The target is a cobalamin biosynthesis protein from Arsenicicoccus dermatophilus: MDELVVGVGTRAGIDPEVVWALVDDLRDGREVTAVVTSERKATEPAVLALAAYLGASLQVYADEELTGQPVAEPSERVTRLVGVPSVAEAAVLAAGAEVLARGRCPTATAVLGRRVVSLG

The starting design is a 69-residue minibinder: QPRVVELSPETVIYLLRHIFRRIIFYFRRLRDGSGNRRAAVRILKRIKRYIKVFLILVRKLEELLEEAQ

This is the structural model for those sequences.
């Protein structure tokens, strides 16, 4: 059984609606069961509100789990500033998901992924 | 292994206040705008999403408080 997950990277203090709109565009009405991101975003209101908006769990990864991920569209500037090539994509890969789509605006990145979930 | 973030009643209350301020902000824009009808509809759609999330969080807070009974 497959489930959809969404990875997000946002600047601090972003308006939650900006993130909701980006994610809604990617998921196209489908149910998302998990929001994945960096441990550093565990208390970001927009990220918490996104999980509530989707009815999804919020799962966070330590930086070392994100740093080793083979992201396809790294950002040199983001890598230099935070040491992680793309938080949104790295989190999706760390969650064991295949990237389906990517979306970006000036203040946020979202990545939609699909992963197989055990029926047990 | 990811850590699953759990919501406390305090965090949910904080989020409720944050969302409420966004709802008020967009109502002010709707009232103050002298824009075209399309702009007003876009603002209303944003308000609707915020209201939906507000109600989800209210229900979550109720559940958390009842669990503490």
């Amino acid at each position: 059984m497959d489930e959809l997950v969404v990875g997000v990277g946002t600047r601090a203090g972003i308006d939650p609606e900006v993130v909701w709109a980006l994610v809604d565009d990617l998921r196209d009405g489908r149910e998302v069961t998990a929001v994945v991101t960096s441990e550093r975003k565990a208390t970001e209101p927009a990220v918490l509100a996104l999980a509530a908006y989707l009815g999804a769990s919020l799962q966070v990864y330590a930086d070392e789990e994100l740093t080793g991920q083979p992201v396809a569209e790294p950002s040199e500037r983001v890598t230099r500033l935070v040491g992680v090539p793309s938080v949104a994509e790295a989190a999706v890969l760390a969650a064991g998901a295949e990237v389906l789509a990517r979306g970006r605006c000036p203040t946020a990145t979202a990545v939609l992924g699909r992963r197989v979930v055990s029926l047990g | 292994q990811p850590r699953v973030v759990e919501l406390s009643p305090e965090t949910v209350i904080y989020l409720l206040r944050h969302i409420f301020r966004r709802i008020i902000f967009y109502f002010r824009r709707l009232r103050d705008g002298s824009g075209n009808r399309r702009a007003a509809v876009r603002i209303l759609k944003r308000i609707k999403r915020y209201i939906k999330v507000f109600l989800i969080l209210v229900r979550k807070l109720e559940e958390l408080l009842e669990e503490a009974q």

The site has three parts. Target residues L58 to Y61 form a strand that pairs with the binder's N-terminal loop, with E65 nearby. Target P45, L48, A52, Y53 and W20 offer a largely nonpolar surface to the binder's two helices. Beside it, the acidic target residues D15 and E17 meet binder R22 and Y26 from helix 1 and R46, R49 and Y50 from helix 2.

All structures and effects on binding are computed estimates, and none has been tested experimentally. Each candidate is compared with its parent, the best design up to that point.

## Candidate 1

V5E+H18K+Y50W comes out far behind the starting design in the prediction. No reliable pose emerges, so only the parent's contacts offer clues. There, binder V5 rests against target L58 and V60, and binder H18 against target P45, all nonpolar partners that may suit a charge poorly. Binder Y50 hydrogen-bonds to target D15 and the E17 backbone, an arrangement that tryptophan, larger and lacking the hydroxyl, is unlikely to reproduce.

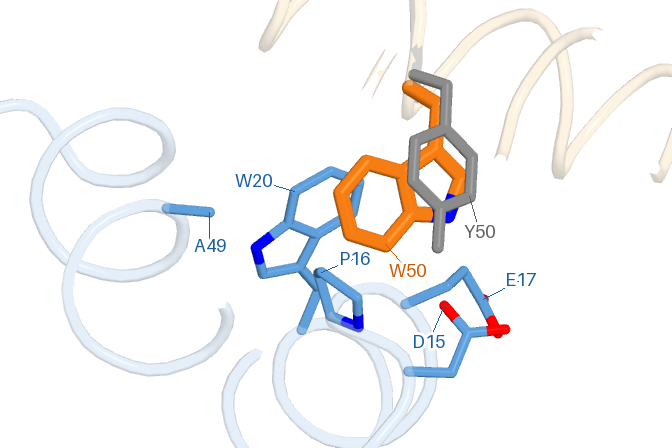
Y50W overlaid on the parent's pose, with the old side chain in gray, the new one in orange and target D15, P16, E17 and W20 in blue. These views use one predicted model apiece and draw its polar contacts as dashes; the text counts only contacts that most of the models share.

## Candidate 2

V5S+L15V+I56M gives a large predicted loss. In the binder's loop, S5 keeps the backbone hydrogen bond to target L58 but no longer reaches target V60. Binder V15 still touches target P45 and L48, and binder M56 makes firmer contact with target A52. Reduced nonpolar coverage of the strand may contribute, although these modest changes do not fully explain the size of the loss.

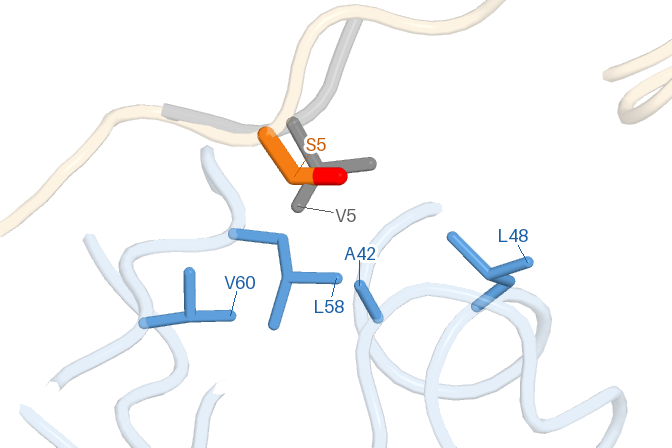
V5S beside target A42, L48, L58 and V60.

## Candidate 3

R3L+V5Q+Y50G scores below the parent. Both loop positions keep their backbone pairing, but binder Q5 loses contact with target V60. In helix 2, glycine removes the tyrosine's hydrogen bonds and its packing against target P16, E17 and W20, a plausible cost. Elsewhere, binder I19 gains contact with target P16, while binder L57 leaves target A52.

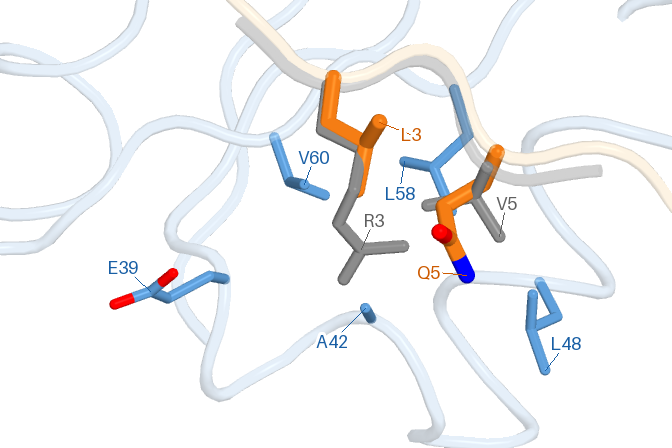
V5Q and R3L with target E39, A42, L48, L58 and V60.

## Candidate 4

The prediction puts R3P+Y26Q+I56L behind the parent. Binder P3 retains the backbone bond to target V60 but stops packing against it, and binder Q1 loses its bond to target E65. In helix 1, Q26 appears too short to maintain the tyrosine's hydrogen bond to target D15. Binder L56 only grazes target A52, as isoleucine does, and offers no evident compensation.

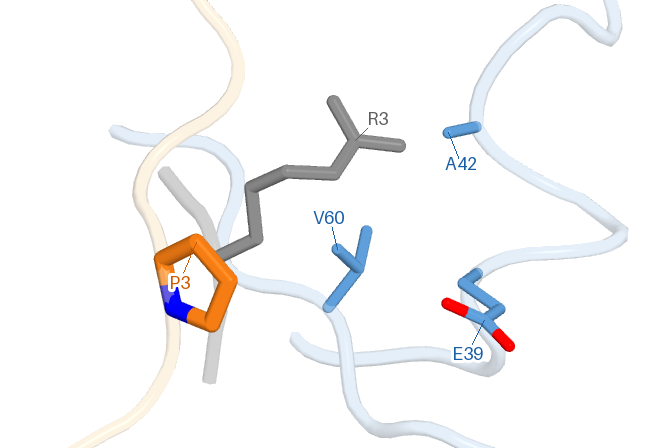
R3P near target E39, A42 and V60.

## Candidate 5

R3K+L7Q+R46I comes out ahead in the prediction and becomes the parent. Binder K3 keeps the backbone bond to target V60 without the arginine's packing, and position 7 remains marginal to target L48. In helix 2, I46 still lies against target E17 but cannot form the former salt bridge, and binder R49 stops packing against that glutamate.

The contacts do not explain the gain. They do show that the salt bridge from position 46 is dispensable in this combination.

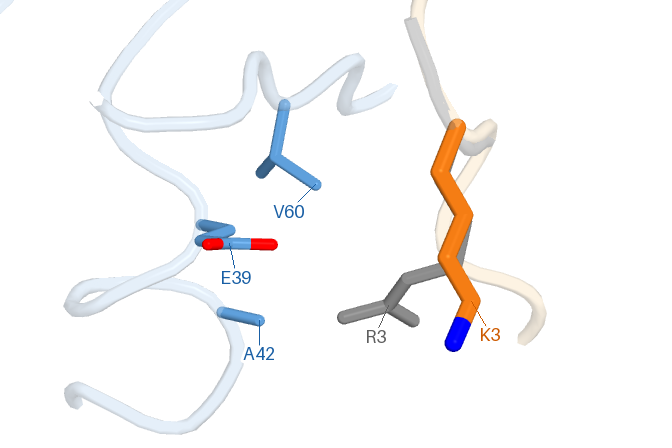
R3K near target E39, A42 and V60.

## Candidate 6

P2W+L15F+L57W brings a predicted loss. Binder W2 keeps contact with target Q59 and Y61, binder F15 extends to target A49, and binder W57 trades target A52 for packing and a hydrogen bond at L48. The binder's loop also gains contacts with target A42 and L48. However, binder V5 loses its backbone bond to target L58, and binder R49 its salt bridge to target E17, suggesting that the larger rings displace other parts of the interface.

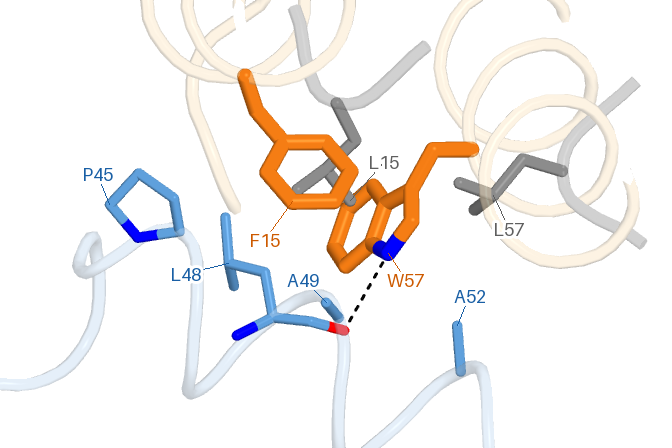
L15F and L57W with target P45, L48, A49 and A52.

## Candidate 7

V5P+R49K+K52H scores above the parent, and all three mutations are carried forward. In helix 2, K49 forms salt bridges to both target E17 and D24, where arginine reaches only E17, and it still lies along target W20 and Y53. Binder P5, lacking an amide hydrogen, gives up the backbone bond to target L58 but preserves packing with L58 and V60. Position 52 has no lasting target contact before or after.

The second salt bridge and a stiffer loop are both plausible benefits, but neither is tested alone.

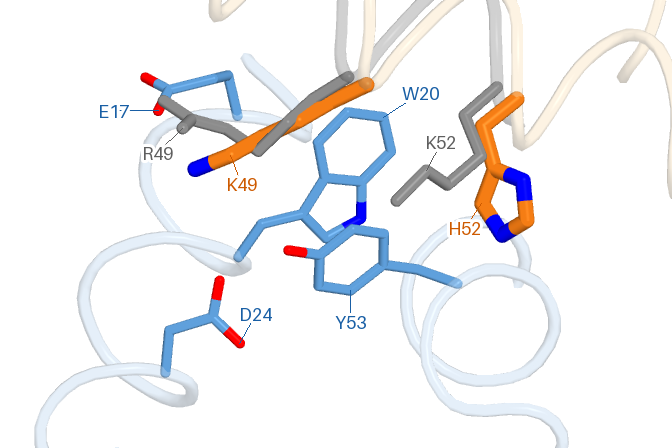
R49K and K52H with target E17, W20, D24 and Y53.

## Candidate 8

A large predicted loss follows from Q1S+V4L+Y26R. The candidate cannot be placed on the target with confidence. In the parent, binder Q1 hydrogen-bonds to target E65 and binder Y26 to target D15, while V4 only brushes the strand. Arginine might seem a natural partner for an aspartate, but it differs from tyrosine in shape and flexibility. Its effect cannot be separated from those of the loop mutations.

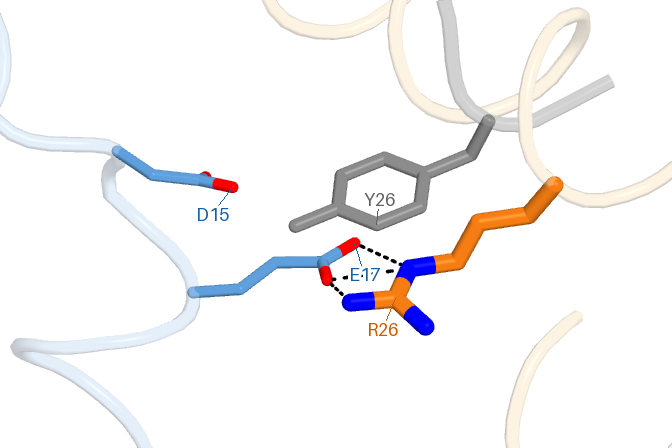
Y26R with target D15 and E17.

## Candidate 9

Q1V+K3D+V4I falls behind in the prediction. Binder V1 holds target E65 through a backbone hydrogen bond but loses the glutamine's packing. Binder D3 preserves the pairing with target V60, and binder I4 adds contact with target Q59. The reduced contact at the terminus may matter, as may replacing a positive charge with a negative one near the target's acidic E39.

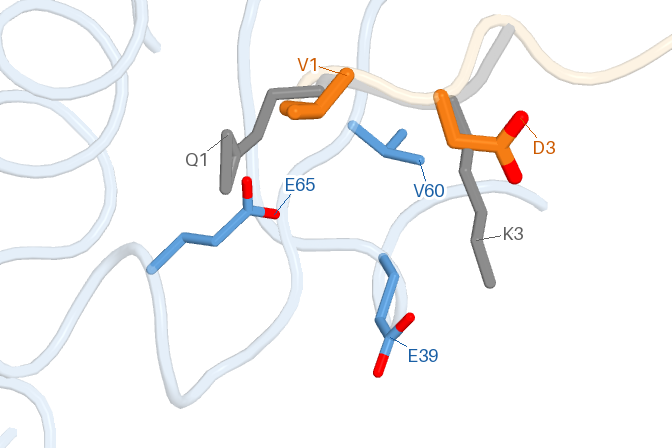
K3D and Q1V with target E39, V60 and E65.

## Candidate 10

R22E+I46K+Y50P scores far below the parent. In helix 1, E22 touches target P16 but turns the salt bridge with target D15 into a close approach of like charges. Binder K46 hardly reaches target E17. Binder P50 retains contact with target E17 and W20, yet loses both hydrogen bonds and may distort helix 2.

Binder Y26 also switches from target D15 to E17. The aspartate thus loses all three of its polar partners, which probably contributes to the result.

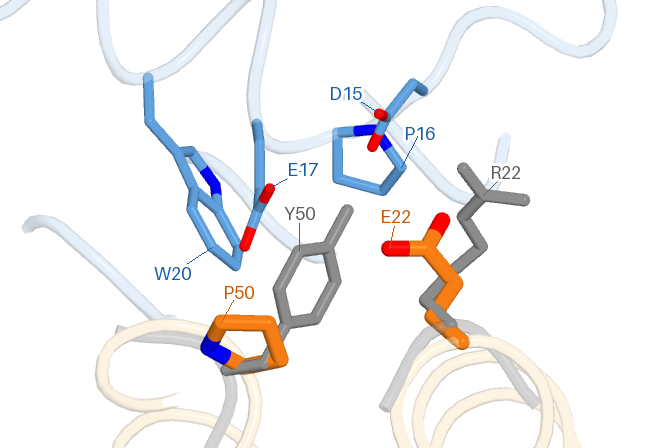
Y50P and R22E with target D15, P16, E17 and W20.

## Candidate 11

For K3Q+V4A+I46M, the result is a predicted loss. The loop changes little: binder Q3 still pairs with target V60, and binder A4 stays peripheral. In helix 2, M46 adds target W20 to its contact with E17. Nearby, binder R22 and Y26 gain bonds to target E17, while binder Y26 and Y50 both lose theirs to target D15. Extra contacts here appear not to make up for the disturbed aspartate network.

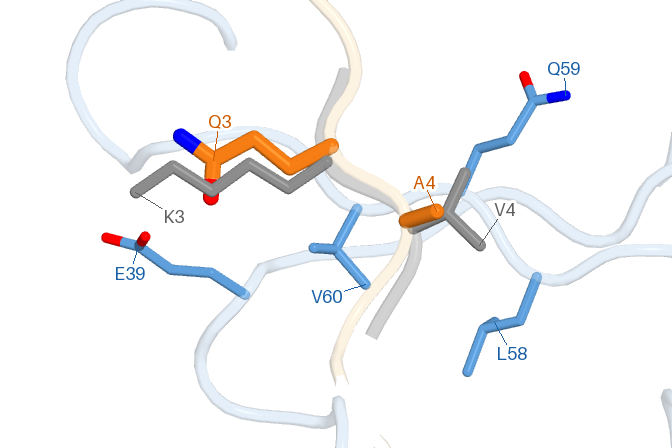
K3Q and V4A with target E39, L58, Q59 and V60.

## Candidate 12

Q1K+P5L+H18M comes out about level in the prediction, and the parent is retained. Binder L5 restores the backbone bond to target L58 while covering L58 and V60. In helix 1, M18 reaches target P16 as well as P45. Binder K1, despite its complementary charge, loses the hydrogen bond to target E65. These changes may offset one another, or each may matter little.

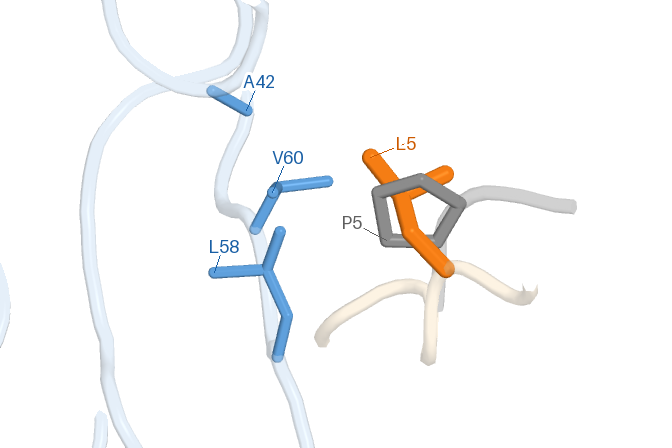
P5L beside target A42, L58 and V60.

## Candidate 13

The prediction places Q1F+H18I+Y50R far behind the parent. Without a dependable pose, the new contacts are unknown. The mutations replace binder side chains that meet target E65, P45 and the surface around D15, respectively. Arginine at position 50 complements the local charge, but it probably cannot match the fit of a tyrosine ring against target P16, E17 and W20.

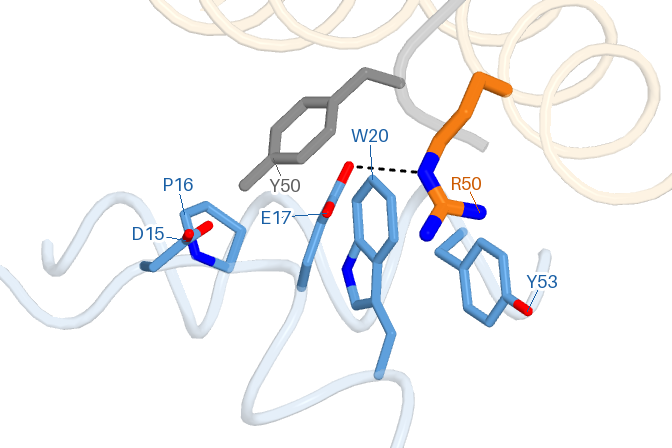
Y50R with target D15, P16, E17, W20 and Y53.

## Candidate 14

L15Y+Y50W+V53M produces a large predicted loss. Again the model finds no convincing pose. In the parent, binder L15 fits against target P45 and L48, while binder Y50 and V53 both meet target W20. All three mutations enlarge side chains already in contact, so crowding is a reasonable inference, together with loss of the hydroxyl at position 50.

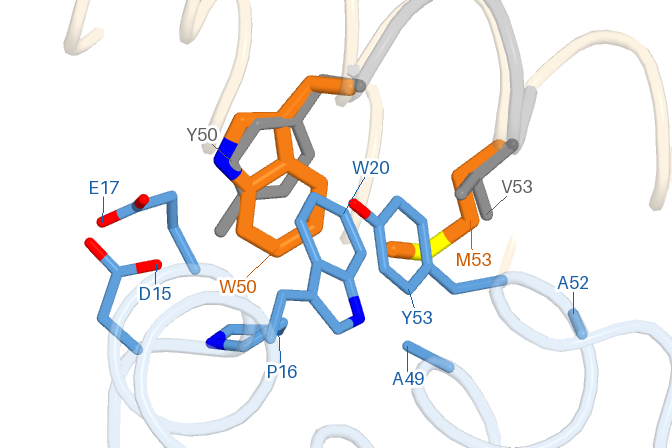
Y50W and V53M overlaid on the parent's pose, with target D15, P16, E17, W20, A52 and Y53.

## Candidate 15

P2Y+K3I+Y14T scores about the same as the parent and is not carried forward. Binder Y2 covers target Q59 and Y61 as proline does, and binder I3 keeps the backbone bond to target V60. Such pairing relies on the main chain, which may explain the tolerance. In helix 1, T14 loses contact with target P45, suggesting that this contact is minor or its loss is offset.

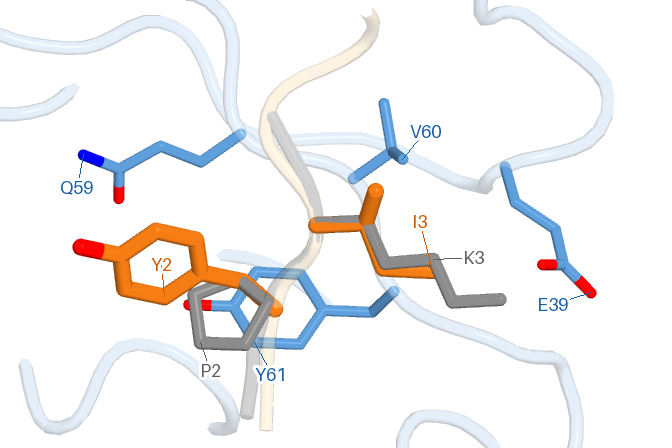
P2Y and K3I with target E39, Q59, V60 and Y61.

## Candidate 16

K3I+Y26Q+K49E comes out far behind in the prediction. It has no reliable pose. K3I is tolerated in candidate 15, which directs suspicion toward the other two mutations. Binder E49 puts a negative charge where lysine bridges target E17 and D24, so repulsion is likely. Binder Q26 may also forfeit the hydrogen bond to target D15, as it does in candidate 4.

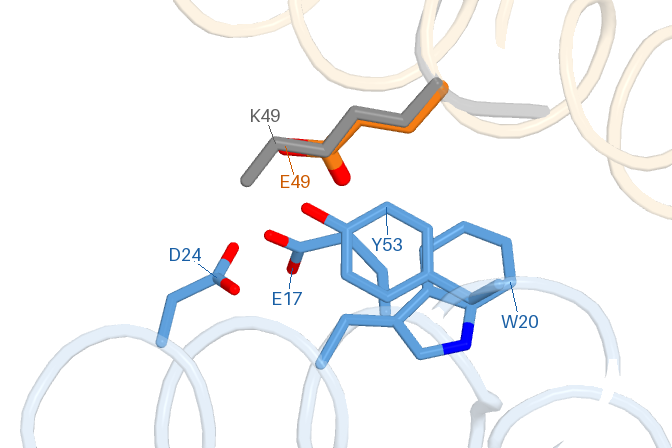
K49E overlaid on the parent's pose, with target E17, W20, D24 and Y53.

## Candidate 17

Q1M+K3Y+P5D scores below the parent. Binder M1 holds target E65 only by a backbone hydrogen bond, while binder Y3 adds packing against target V60. Binder D5 recovers the backbone bond to target L58 but loses contact with V60, as serine and glutamine do at this position. Nonpolar packing from position 5 may therefore matter more than its backbone bond.

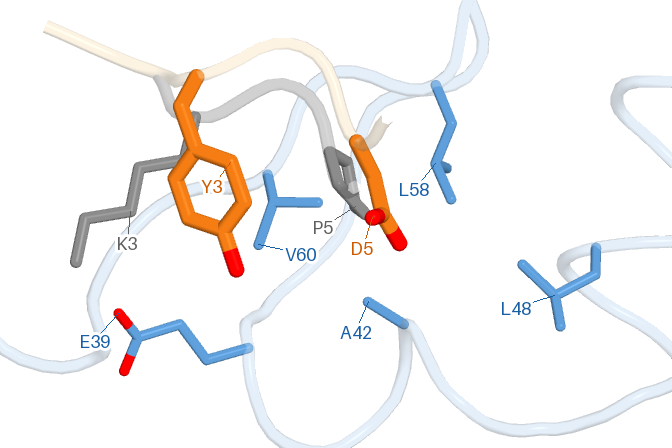
P5D and K3Y with target E39, A42, L48, L58 and V60.

## Final design and target preferences

The best design is candidate 7, which carries R3K+V5P+L7Q+R46I+R49K+K52H and comes out far ahead of the start in the prediction, with a confidently modeled interface.

Its sequence is: QPKVPEQSPETVIYLLRHIFRRIIFYFRRLRDGSGNRRAAVRILKIIKKYIHVFLILVRKLEELLEEAQ

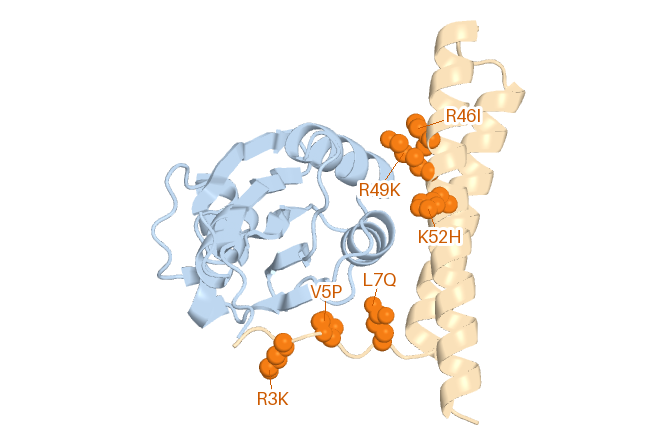
The final complex, with the target in pale blue, the binder in pale orange and side chains that differ from the start as orange spheres.

Because every candidate combines three mutations, preferences at single positions are inferences. At the acidic patch, the predictions favor binder R22, Y26 and Y50 converging on target D15. Binder Y50 supplies both hydrogen bonds and ring packing, and every candidate that replaces it, whether with tryptophan, glycine, proline or arginine, falls behind. The favored design also has lysine at binder position 49, bridging target E17 and D24, while isoleucine suffices at 46.

On the nonpolar surface, the predictions favor moderately sized aliphatic side chains: binder L15 against target P45 and L48, binder V53 against target W20 and Y53, and binder L57 against target A52. Along the strand, they favor backbone pairing from binder position 3 to target V60, and a nonpolar residue such as proline or leucine at position 5 covering target L58 and V60. Binder positions 1, 2, 3, 14 and 18 accept some variation.

The predictions weigh against acidic residues at binder positions 22 and 49, polar residues at 5, replacement of Y26 or Y50, and enlargement of several packed side chains at once. Added contacts tend not to bring a predicted gain when they come at the expense of the bonds to target D15 or the salt bridging from binder position 49.